The target was a bacterial YCII-related domain-containing protein: MFVLLLKFSDNKAQAVQFMDGHKAWIQRGLQDGIFLLIGSLQPNRGGGILAHNTTLSDLERRVRDDPFVAEKVVTAEILEITPTMADTRLEFLLG

The starting antibody Fv, with heavy (HC) and light (LC) chains each numbered sequentially, was: VH: QITLKESGPTLVKPTQTLTLTCTFSGFSHDEAFLEDSWIRQPPGKALEWLASIDYDDHKFYNPSLKSRLTVTKDTSKNQVVLTMTNMDPVDTATYYCARDRLSNEVYWGQGTLVTVSS VL: DIQMTQSPSSLSTSVGDRVTITCRASQDIDDDLAWYQQKPGKAPKLLIYDATKLQSGVASRFSGSGSGTDFTFTISSLQPEDVATYFCQQDRRYPFTFGQGTKLEIK

In silico complex, binder last:
């Protein structure tokens, strides 16, 4: 599974302009079953996404389609986690 | 013109609950990345952050005061409301509301002095 | 909580002088620091955000530098209208915290 960090850059003022495209990109990730959780990096640092059911290369390709990434509103960092232990509600990630 | 205006009582007795309202005007309808905050300043002392509420309705509280604070937003009235319970004379301060977008588009109200005295 | 320590607490100097105020964070805050000006009975006014970036409409004699834990605010040539209290604020982590301020006066 992956942690995707979308950290605001010096171009963050452009975020409002590209917000609709960014939201549509998030919805596609949810609909495709790739994104598990989307939230804000606090305080006001950007976005965070938990992703699964994908490879690193496929996820990198998906991330490039985000208007925030394409227009450099954010910089993307992808962290891979191999799950070792999980709450019973998340045990599906272990296997 | 963009303005913020704090309103509420200026005199409160110890143990009473303070309710302050911040009314916003002159802002566009685009709420993306807005964060609204309440900050107080006791006479002659440093500013103290109390609470914030963001455009997604996430709420953040100063841990030292969290049990006494509630922040809410009424988007239909362009208002943010702070409630602070069990007021004490040490809570005497000027209370400000502020709005920012991504930490570089910042607006402050003029503040309202709240005196807590029997 | 991140404690912000400001120095000096007060400063009296002459028009045209260079003014330097320092702010130290109790832990690393990268560049997540703002500098504010506050005149008596008025709301704070943002001058510098992200440690070094000048807010729109603010005079170029104001500047900020530093990162991590040590930050400096500078007025290159003091003007009469710069008489105020100046303070720093970190926005790296909740709770947001402020320096106690530096009261700037003209001799």
């Amino acid at each position: 599974m992956f942690v995707l960090l979308l950290k605001f850059s010096d171009n963050k003022a452009q975020a409002v302009q590209f917000m609709d495209g960014h939201k549509a990109w998030i919805q596609r990730g949810l609909q495709d079953g790739i994104f598990l959780l989307i939230g804000s990096l606090q305080p006001n640092r950007g976005g965070g996404i938990l992703a699964h059911n994908t490879t690193l290369s496929d996820l990198e390709r998906r991330v490039r389609d985000d208007p925030f990434v394409a227009e450099k509103v954010v910089t993307a960092e992808i962290l891979e986690i191999t799950p070792t232990m999980a709450d019973t509600r998340l045990e599906f990630l272990l296997g | 013109q963009i303005t913020l205006k704090e309103s509420g009582p200026t005199l409160v007795k110890p143990t009473q609950t303070l309710t302050l309202t911040c009314t916003f005007s002159g802002f566009s309808h685009d709420e993306a990345f807005l964060e609204d905050s309440w900050i107080r300043q006791p006479p002659g002392k440093a500013l103290e952050w109390l609470a914030s509420i963001d455009y997604d309705d996430h709420k953040f509280y100063n841990p030292s005061l969290k049990s006494r604070l509630t922040v809410t937003k009424d988007t239909s009235k362009n208002q943010v409301v702070l409630t602070m319970t069990n007021m004490d004379p040490v809570d005497t301060a000027t209370y400000y509301c502020a709005r920012d977008r991504l930490s570089n588009e910042v607006y402050w109200g003029q503040g309202t002095l709240v005196t807590v005295s029997s | 909580d991140i404690q912000m320590t400001q120095s000096p607490s007060s400063l009296s100097t002459s028009v045209g002088d260079r003014v330097t105020i320092t702010c130290r964070a109790s832990q690393d805050i990268d560049d997540d620091l703002a500098w504010y000006q506050q005149k008596p009975g008025k709301a704070p006014k943002l001058l510098i955000y992200d440690a070094t970036k000048l807010q729109s409409g603010v005079a170029s004699r104001f500047s900020g530098s530093g990162s991590g834990t040590d930050f400096t605010f500078t007025i290159s040539s003091l003007q009469p209208e710069d008489v105020a209290t100046y303070f720093c604020q970190q926005d790296r982590r909740y709770p947001f915290t402020f320096g106690q301020g530096t009261k700037l006066e003209i001799k």

All structures and binding outcomes here were predicted by computation, not measured.

The first mutant, HC R101K, replaced a CDR-H3 arginine that rested against target Val16. Put simply, it was predicted to bind as before, and the starting design remained the incumbent. The lysine made no lasting contact and LC Asp50 lost its salt bridge to target Lys12, but new hydrogen bonds to target Ser40 and Asn44 may have compensated.

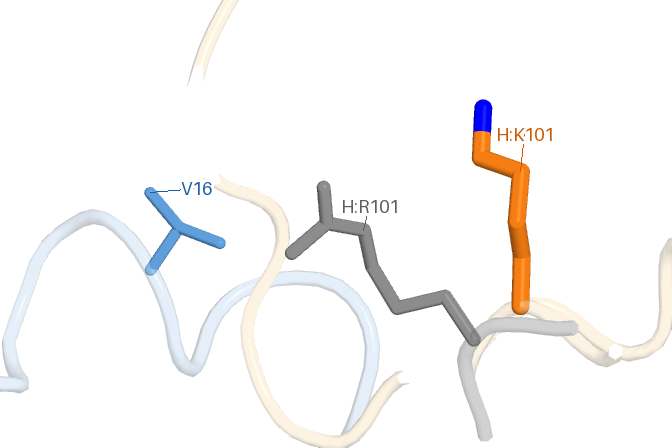
HC R101K is shown near target Val16, with the old side chain gray, the new one orange and the target blue. These views use one predicted model apiece and draw its polar contacts as dashes; the text follows the consensus of the predictions, so the two can differ.

HC Y55M changed a CDR-H2 tyrosine that grazed target Met19. With this swap, binding was expected to stay level with the incumbent. Methionine made the same glancing contact, suggesting that the ring contributed little.

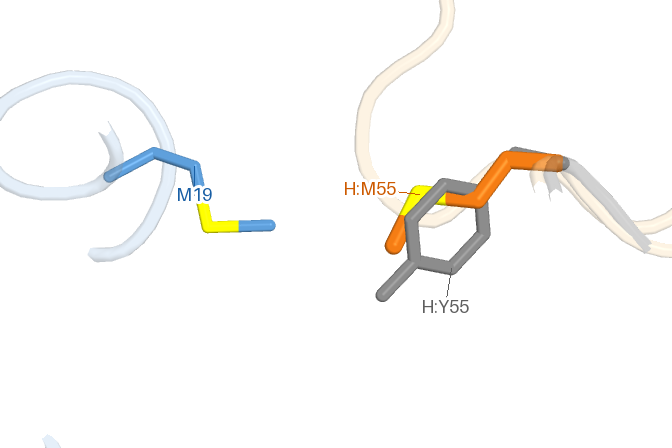
HC Y55M is shown with target Met19.

HC A32Y enlarged a CDR-H1 alanine that just reached target Val16. Against the incumbent, this mutant won on predicted affinity and took its place. The tyrosine lay against target Val16, Met19 and Lys23 and hydrogen-bonded to Asp20, probably covering helical surface that alanine had left open.

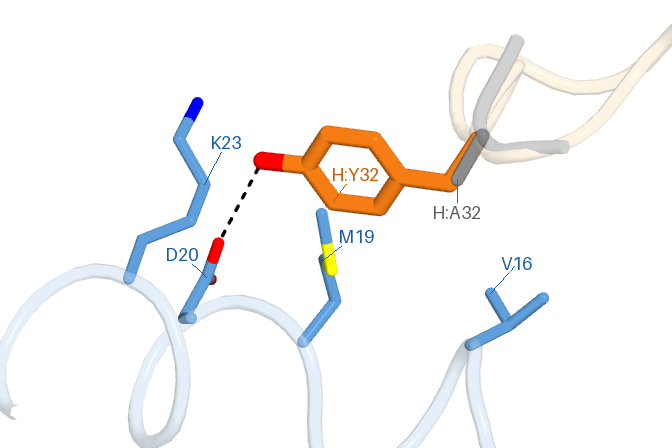
HC A32Y is shown with target Val16, Met19, Asp20 and Lys23.

LC D50E lengthened the CDR-L2 acid paired with target Lys12. There was reason to expect neither stronger nor weaker binding, so the incumbent stayed. Glutamate kept the salt bridge, although the HC Leu102 backbone hydrogen bond to target Lys12 and the LC Lys53 salt bridge to target Asp10 disappeared.

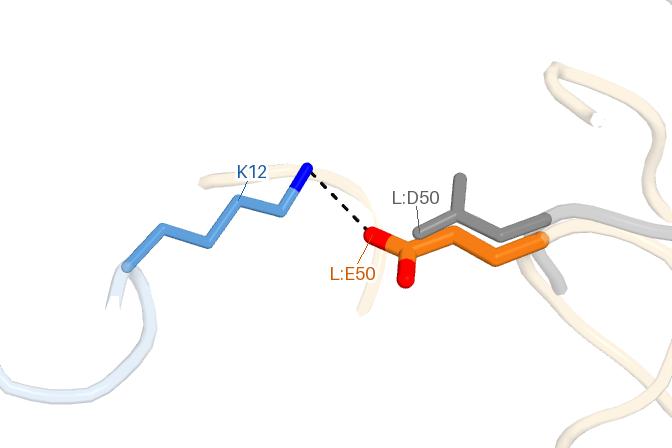
LC D50E is shown with target Lys12.

LC D32G+D50S+Y94T altered a residue in each light-chain CDR: the aspartates paired with target Arg45 and Lys12, and the tyrosine against target Pro43. This combination greatly worsened predicted binding and was discarded. No reliable pose emerged, so contacts could not explain the loss, nor could any one swap be blamed.

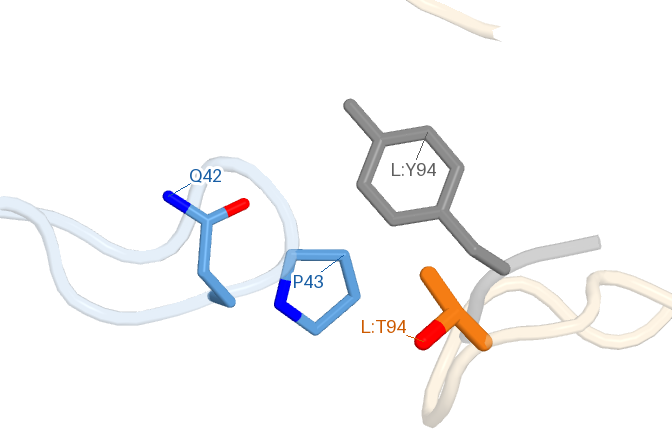
LC Y94T is shown with target Gln42 and Pro43.

HC D56N neutralized a CDR-H2 aspartate with no persistent target contact. The modelled binder held on just as before, and the swap was not kept. Asparagine only brushed target Ser40, consistent with a peripheral position.

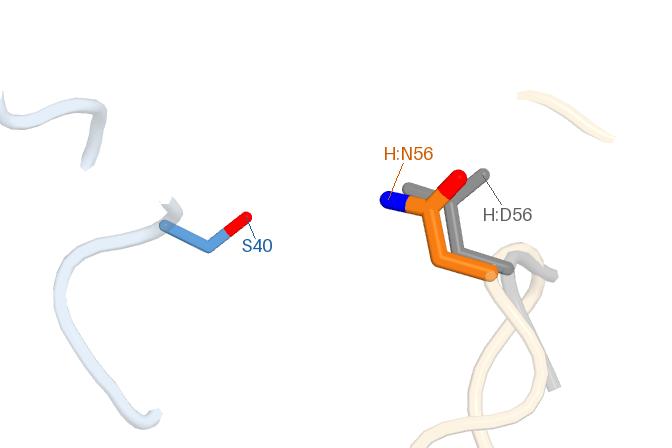
HC D56N is shown with target Ser40.

HC Y32M replaced the tyrosine spanning target Val16, Met19, Asp20 and Lys23. Once it was made, binding was expected to decrease, so tyrosine stayed. Methionine still met target Met19 and Lys23 but lost the Val16 packing and Asp20 hydrogen bond, suggesting that a broad ring with a polar tip suited this helix better.

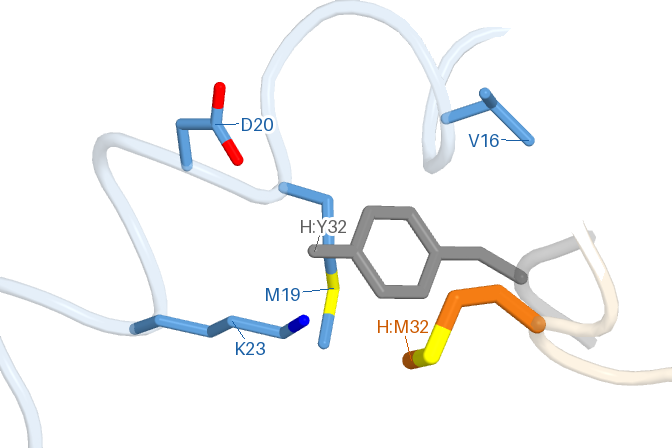
HC Y32M is shown with target Val16, Met19, Asp20 and Lys23.

LC D32T removed the CDR-L1 carboxylate paired with target Arg45. The mutant tied with the incumbent on predicted affinity and was set aside. Threonine packed against the arginine instead, perhaps sufficing because LC Asp91 still supplied a countercharge.

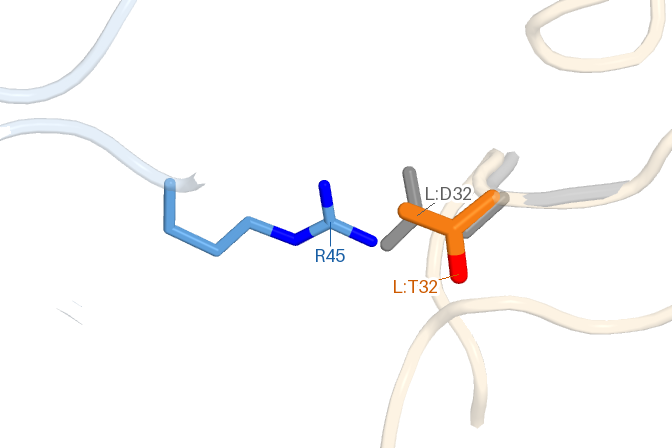
LC D32T is shown with target Arg45.

HC F33H changed the CDR-H1 phenylalanine nestled among target Phe8, Ala15, Val16, Met19 and Phe68. There was reason to expect weaker binding, and the incumbent stood. Histidine found no stable contact, while HC Leu34 packed against target Phe8 and Asn44, and HC Tyr32 left target Lys23. The smaller, more polar ring probably fitted this hydrophobic patch poorly.

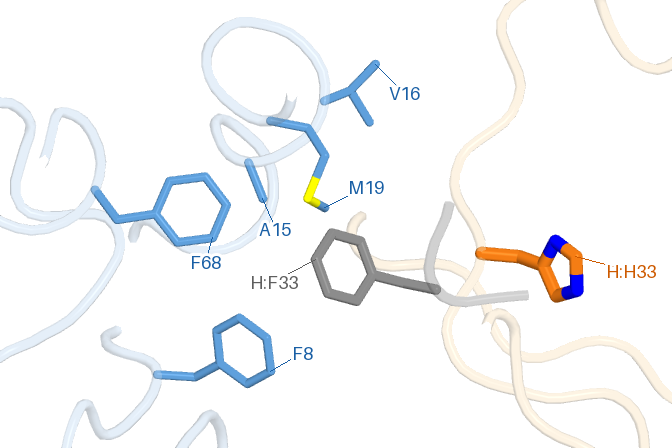
HC F33H is shown with target Phe8, Ala15, Val16, Met19 and Phe68.

Next came HC F60T+L102I with LC R92E. HC Phe60 had touched target Gln42, HC Leu102 had contacted target Phe8 and Lys12, and LC Arg92 had sat near the likewise positive target Arg45. The combination worsened predicted binding and was dropped. Threonine lost contact, isoleucine kept the packing without the backbone hydrogen bond to target Lys12, and glutamate skimmed target Pro43 and Arg45. The HC Tyr32 hydrogen bond and LC Asp50 salt bridge also vanished, so the cost may have been distributed.

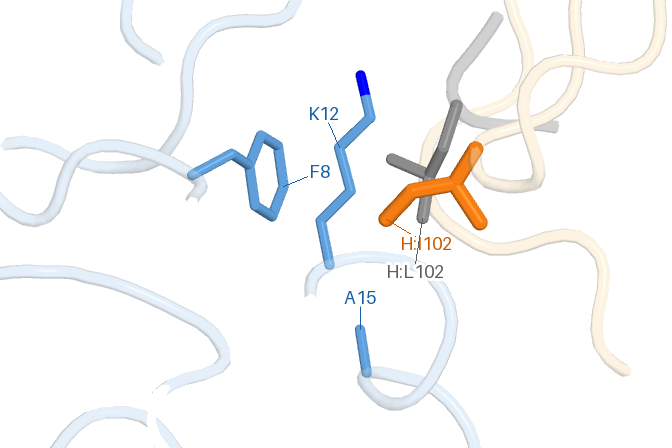
HC L102I is shown with target Phe8, Lys12 and Ala15.

HC E35Q+D56E changed a CDR-H1 glutamate hydrogen-bonded to target Asn44 and an aspartate lacking a steady partner. Put simply, the pair was predicted to bind more tightly, and it became the incumbent. HC Gln35 and Glu56 only grazed target Asn44 and Ser40, respectively. LC Tyr94 gained a hydrogen bond to target Gln42, while HC Leu102 stopped packing against target Lys12. These contacts did not clearly explain the gain.

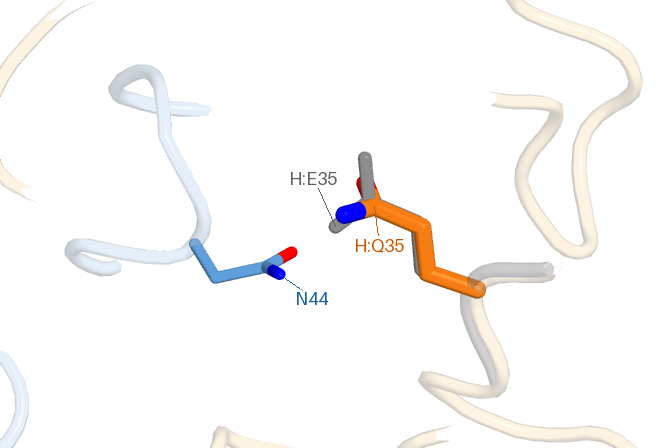
HC E35Q is shown with target Asn44.

HC D30N+N104I with LC R92N replaced an aspartate against target Val16, an asparagine just reaching target Ala13, and the arginine near target Arg45. With these swaps, binding was expected to increase, and all were carried forward. HC Ile104 packed against target Lys12 and Ala13, HC Leu102 regained its packing on that lysine, and both new asparagines made only slight contact. Added nonpolar contact and relief of charge repulsion were plausible causes, though neither was isolated.

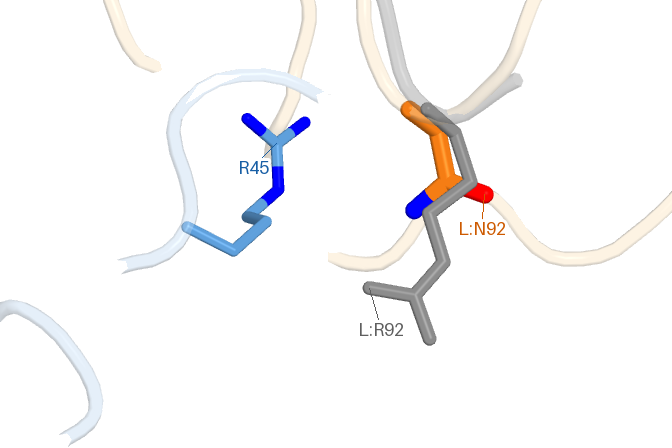
LC R92N is shown with target Arg45.

HC L102Y enlarged the CDR-H3 leucine lying against target Phe8 and Lys12. Against the incumbent, it lost on predicted affinity. Tyrosine additionally reached target Ala13 and Ala15 but lacked the backbone hydrogen bond to Lys12, and the HC Tyr32 hydrogen bond moved from target Asp20 to Lys23. The extra bulk may have shifted how the loops sat.

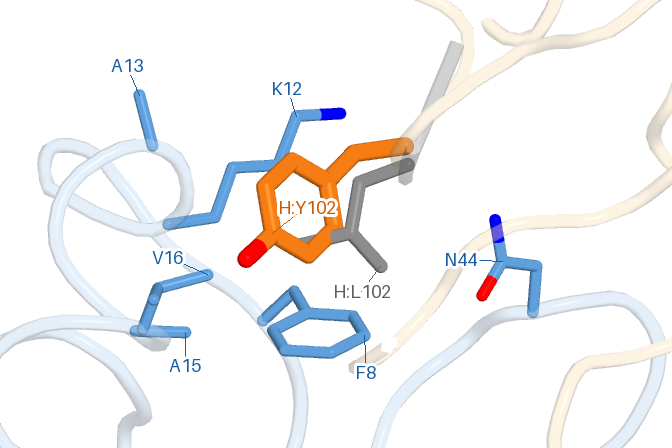
HC L102Y is shown with target Phe8, Lys12, Ala13, Ala15, Val16 and Asn44.

HC Q35T with LC N92S shortened residues that skimmed target Asn44 and target Pro43 and Arg45, respectively. There was reason to expect unchanged binding, and neither swap was kept. Both contacts stayed marginal, and new packing of HC Leu102 against target Asn44 apparently added little.

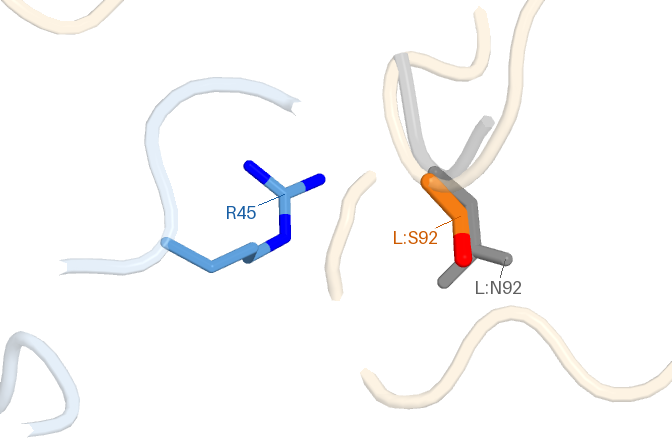
LC N92S is shown with target Arg45.

HC E31P+Y55W+L102G replaced a glutamate without stable contact, the tyrosine grazing target Met19, and the leucine against target Phe8 and Lys12. This set sharply worsened predicted binding and was rejected. Proline remained unengaged, tryptophan remained marginal, and glycine gave up the leucine's packing and hydrogen bond. HC Tyr32 also lost target Asp20 and Lys23. Removing the leucine plausibly mattered, but proline could also have reshaped CDR-H1.

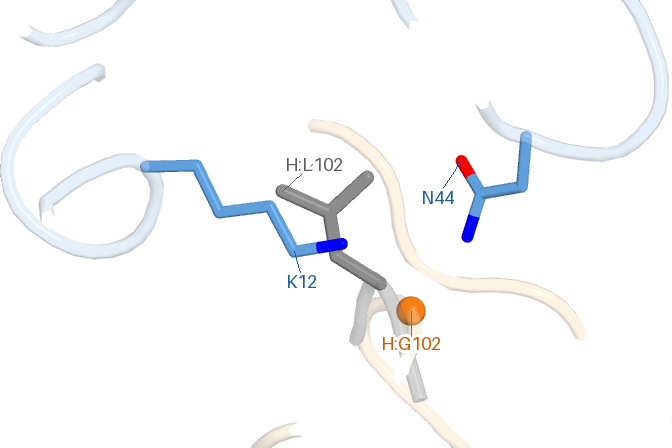
HC L102G is shown with target Lys12 and Asn44, the old binder overlaid on the new pose.

HC Y55K+F60H exchanged the CDR-H2 aromatics beside target Met19 and Gln42. The modelled binder held less tightly, so the incumbent remained. Histidine still met target Gln42, lysine found no steady partner, and LC Asp31 came near the likewise negative target Asp10. That repulsion may have contributed, but the swaps' effects could not be separated.

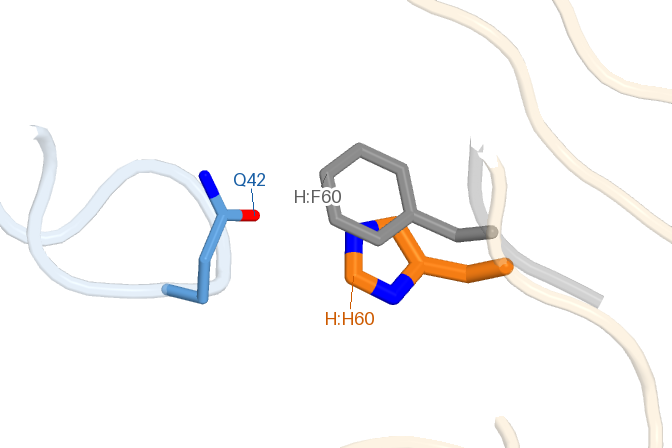
HC F60H is shown with target Gln42.

HC F60T, now alone, removed the ring against target Gln42. With this swap, binding was expected to match the incumbent, which was retained. Threonine made no lasting contact, implying that this packing was dispensable, at least in this background.

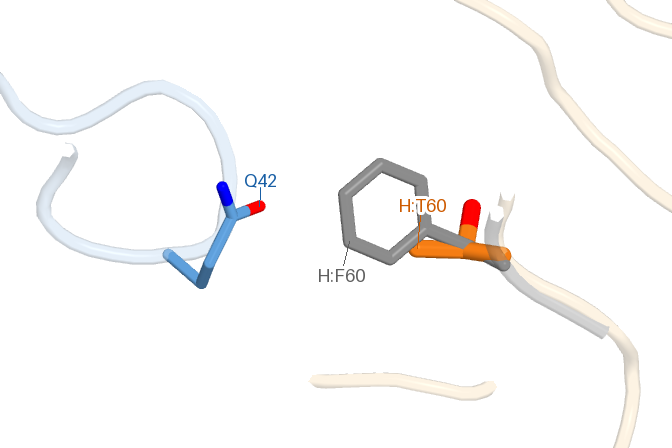
HC F60T is shown with target Gln42.

LC D50N neutralized the aspartate paired with target Lys12. It tied with the incumbent on predicted affinity and was not adopted. Asparagine scarcely reached the lysine, suggesting that the salt bridge had offered little net benefit.

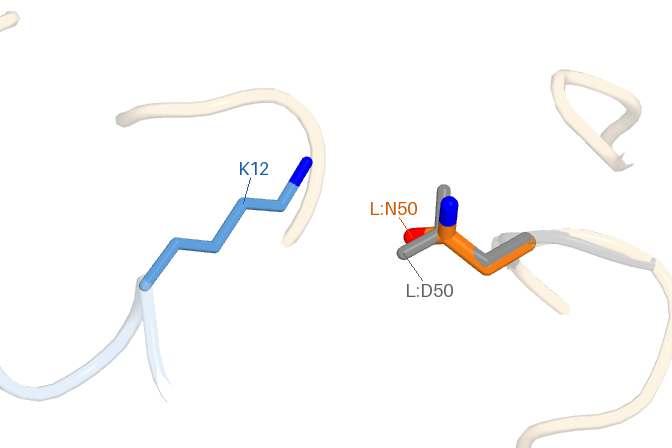
LC D50N is shown with target Lys12.

The best design, predicted to bind far better than the start, carried HC D30N+A32Y+E35Q+D56E+N104I and LC R92N: VH: QITLKESGPTLVKPTQTLTLTCTFSGFSHNEYFLQDSWIRQPPGKALEWLASIDYEDHKFYNPSLKSRLTVTKDTSKNQVVLTMTNMDPVDTATYYCARDRLSIEVYWGQGTLVTVSS VL: DIQMTQSPSSLSTSVGDRVTITCRASQDIDDDLAWYQQKPGKAPKLLIYDATKLQSGVASRFSGSGSGTDFTFTISSLQPEDVATYFCQQDNRYPFTFGQGTKLEIK

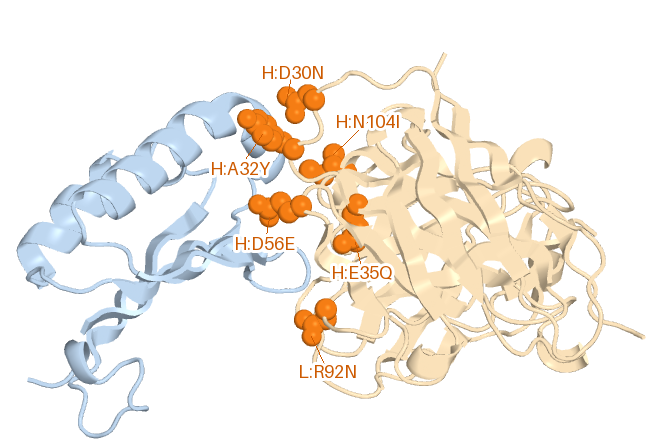
The final complex is shown with the target pale blue, the binder pale orange and the changed side chains as orange spheres.

Overall, the predictions favored well-fitted nonpolar contact with target Phe8, Phe68 and the helical stretch from Lys12 to Lys23. This meant a hydrogen-bonding aromatic at HC Tyr32, a hydrophobic ring at HC Phe33, and leucine at HC 102 with its backbone bonded to target Lys12. Nonpolar HC Ile104, neutral LC Asn92 and the other retained swaps were favored only as parts of combinations.

In the final model, LC Asp32 and Asp91 paired with target Arg45, and LC Tyr94 and Phe96 lay against target Pro43. Of these, only LC Asp32 was varied alone, and it tolerated threonine. LC Asp50 and HC Tyr55, Phe60 and Arg101 also tolerated single swaps. The predictions argued against methionine at HC 32, histidine at HC 33 and tyrosine at HC 102, and against removing LC Asp32, Asp50 and Tyr94 together. HC Y55K+F60H and the combinations placing isoleucine or glycine at HC 102 were likewise disfavored.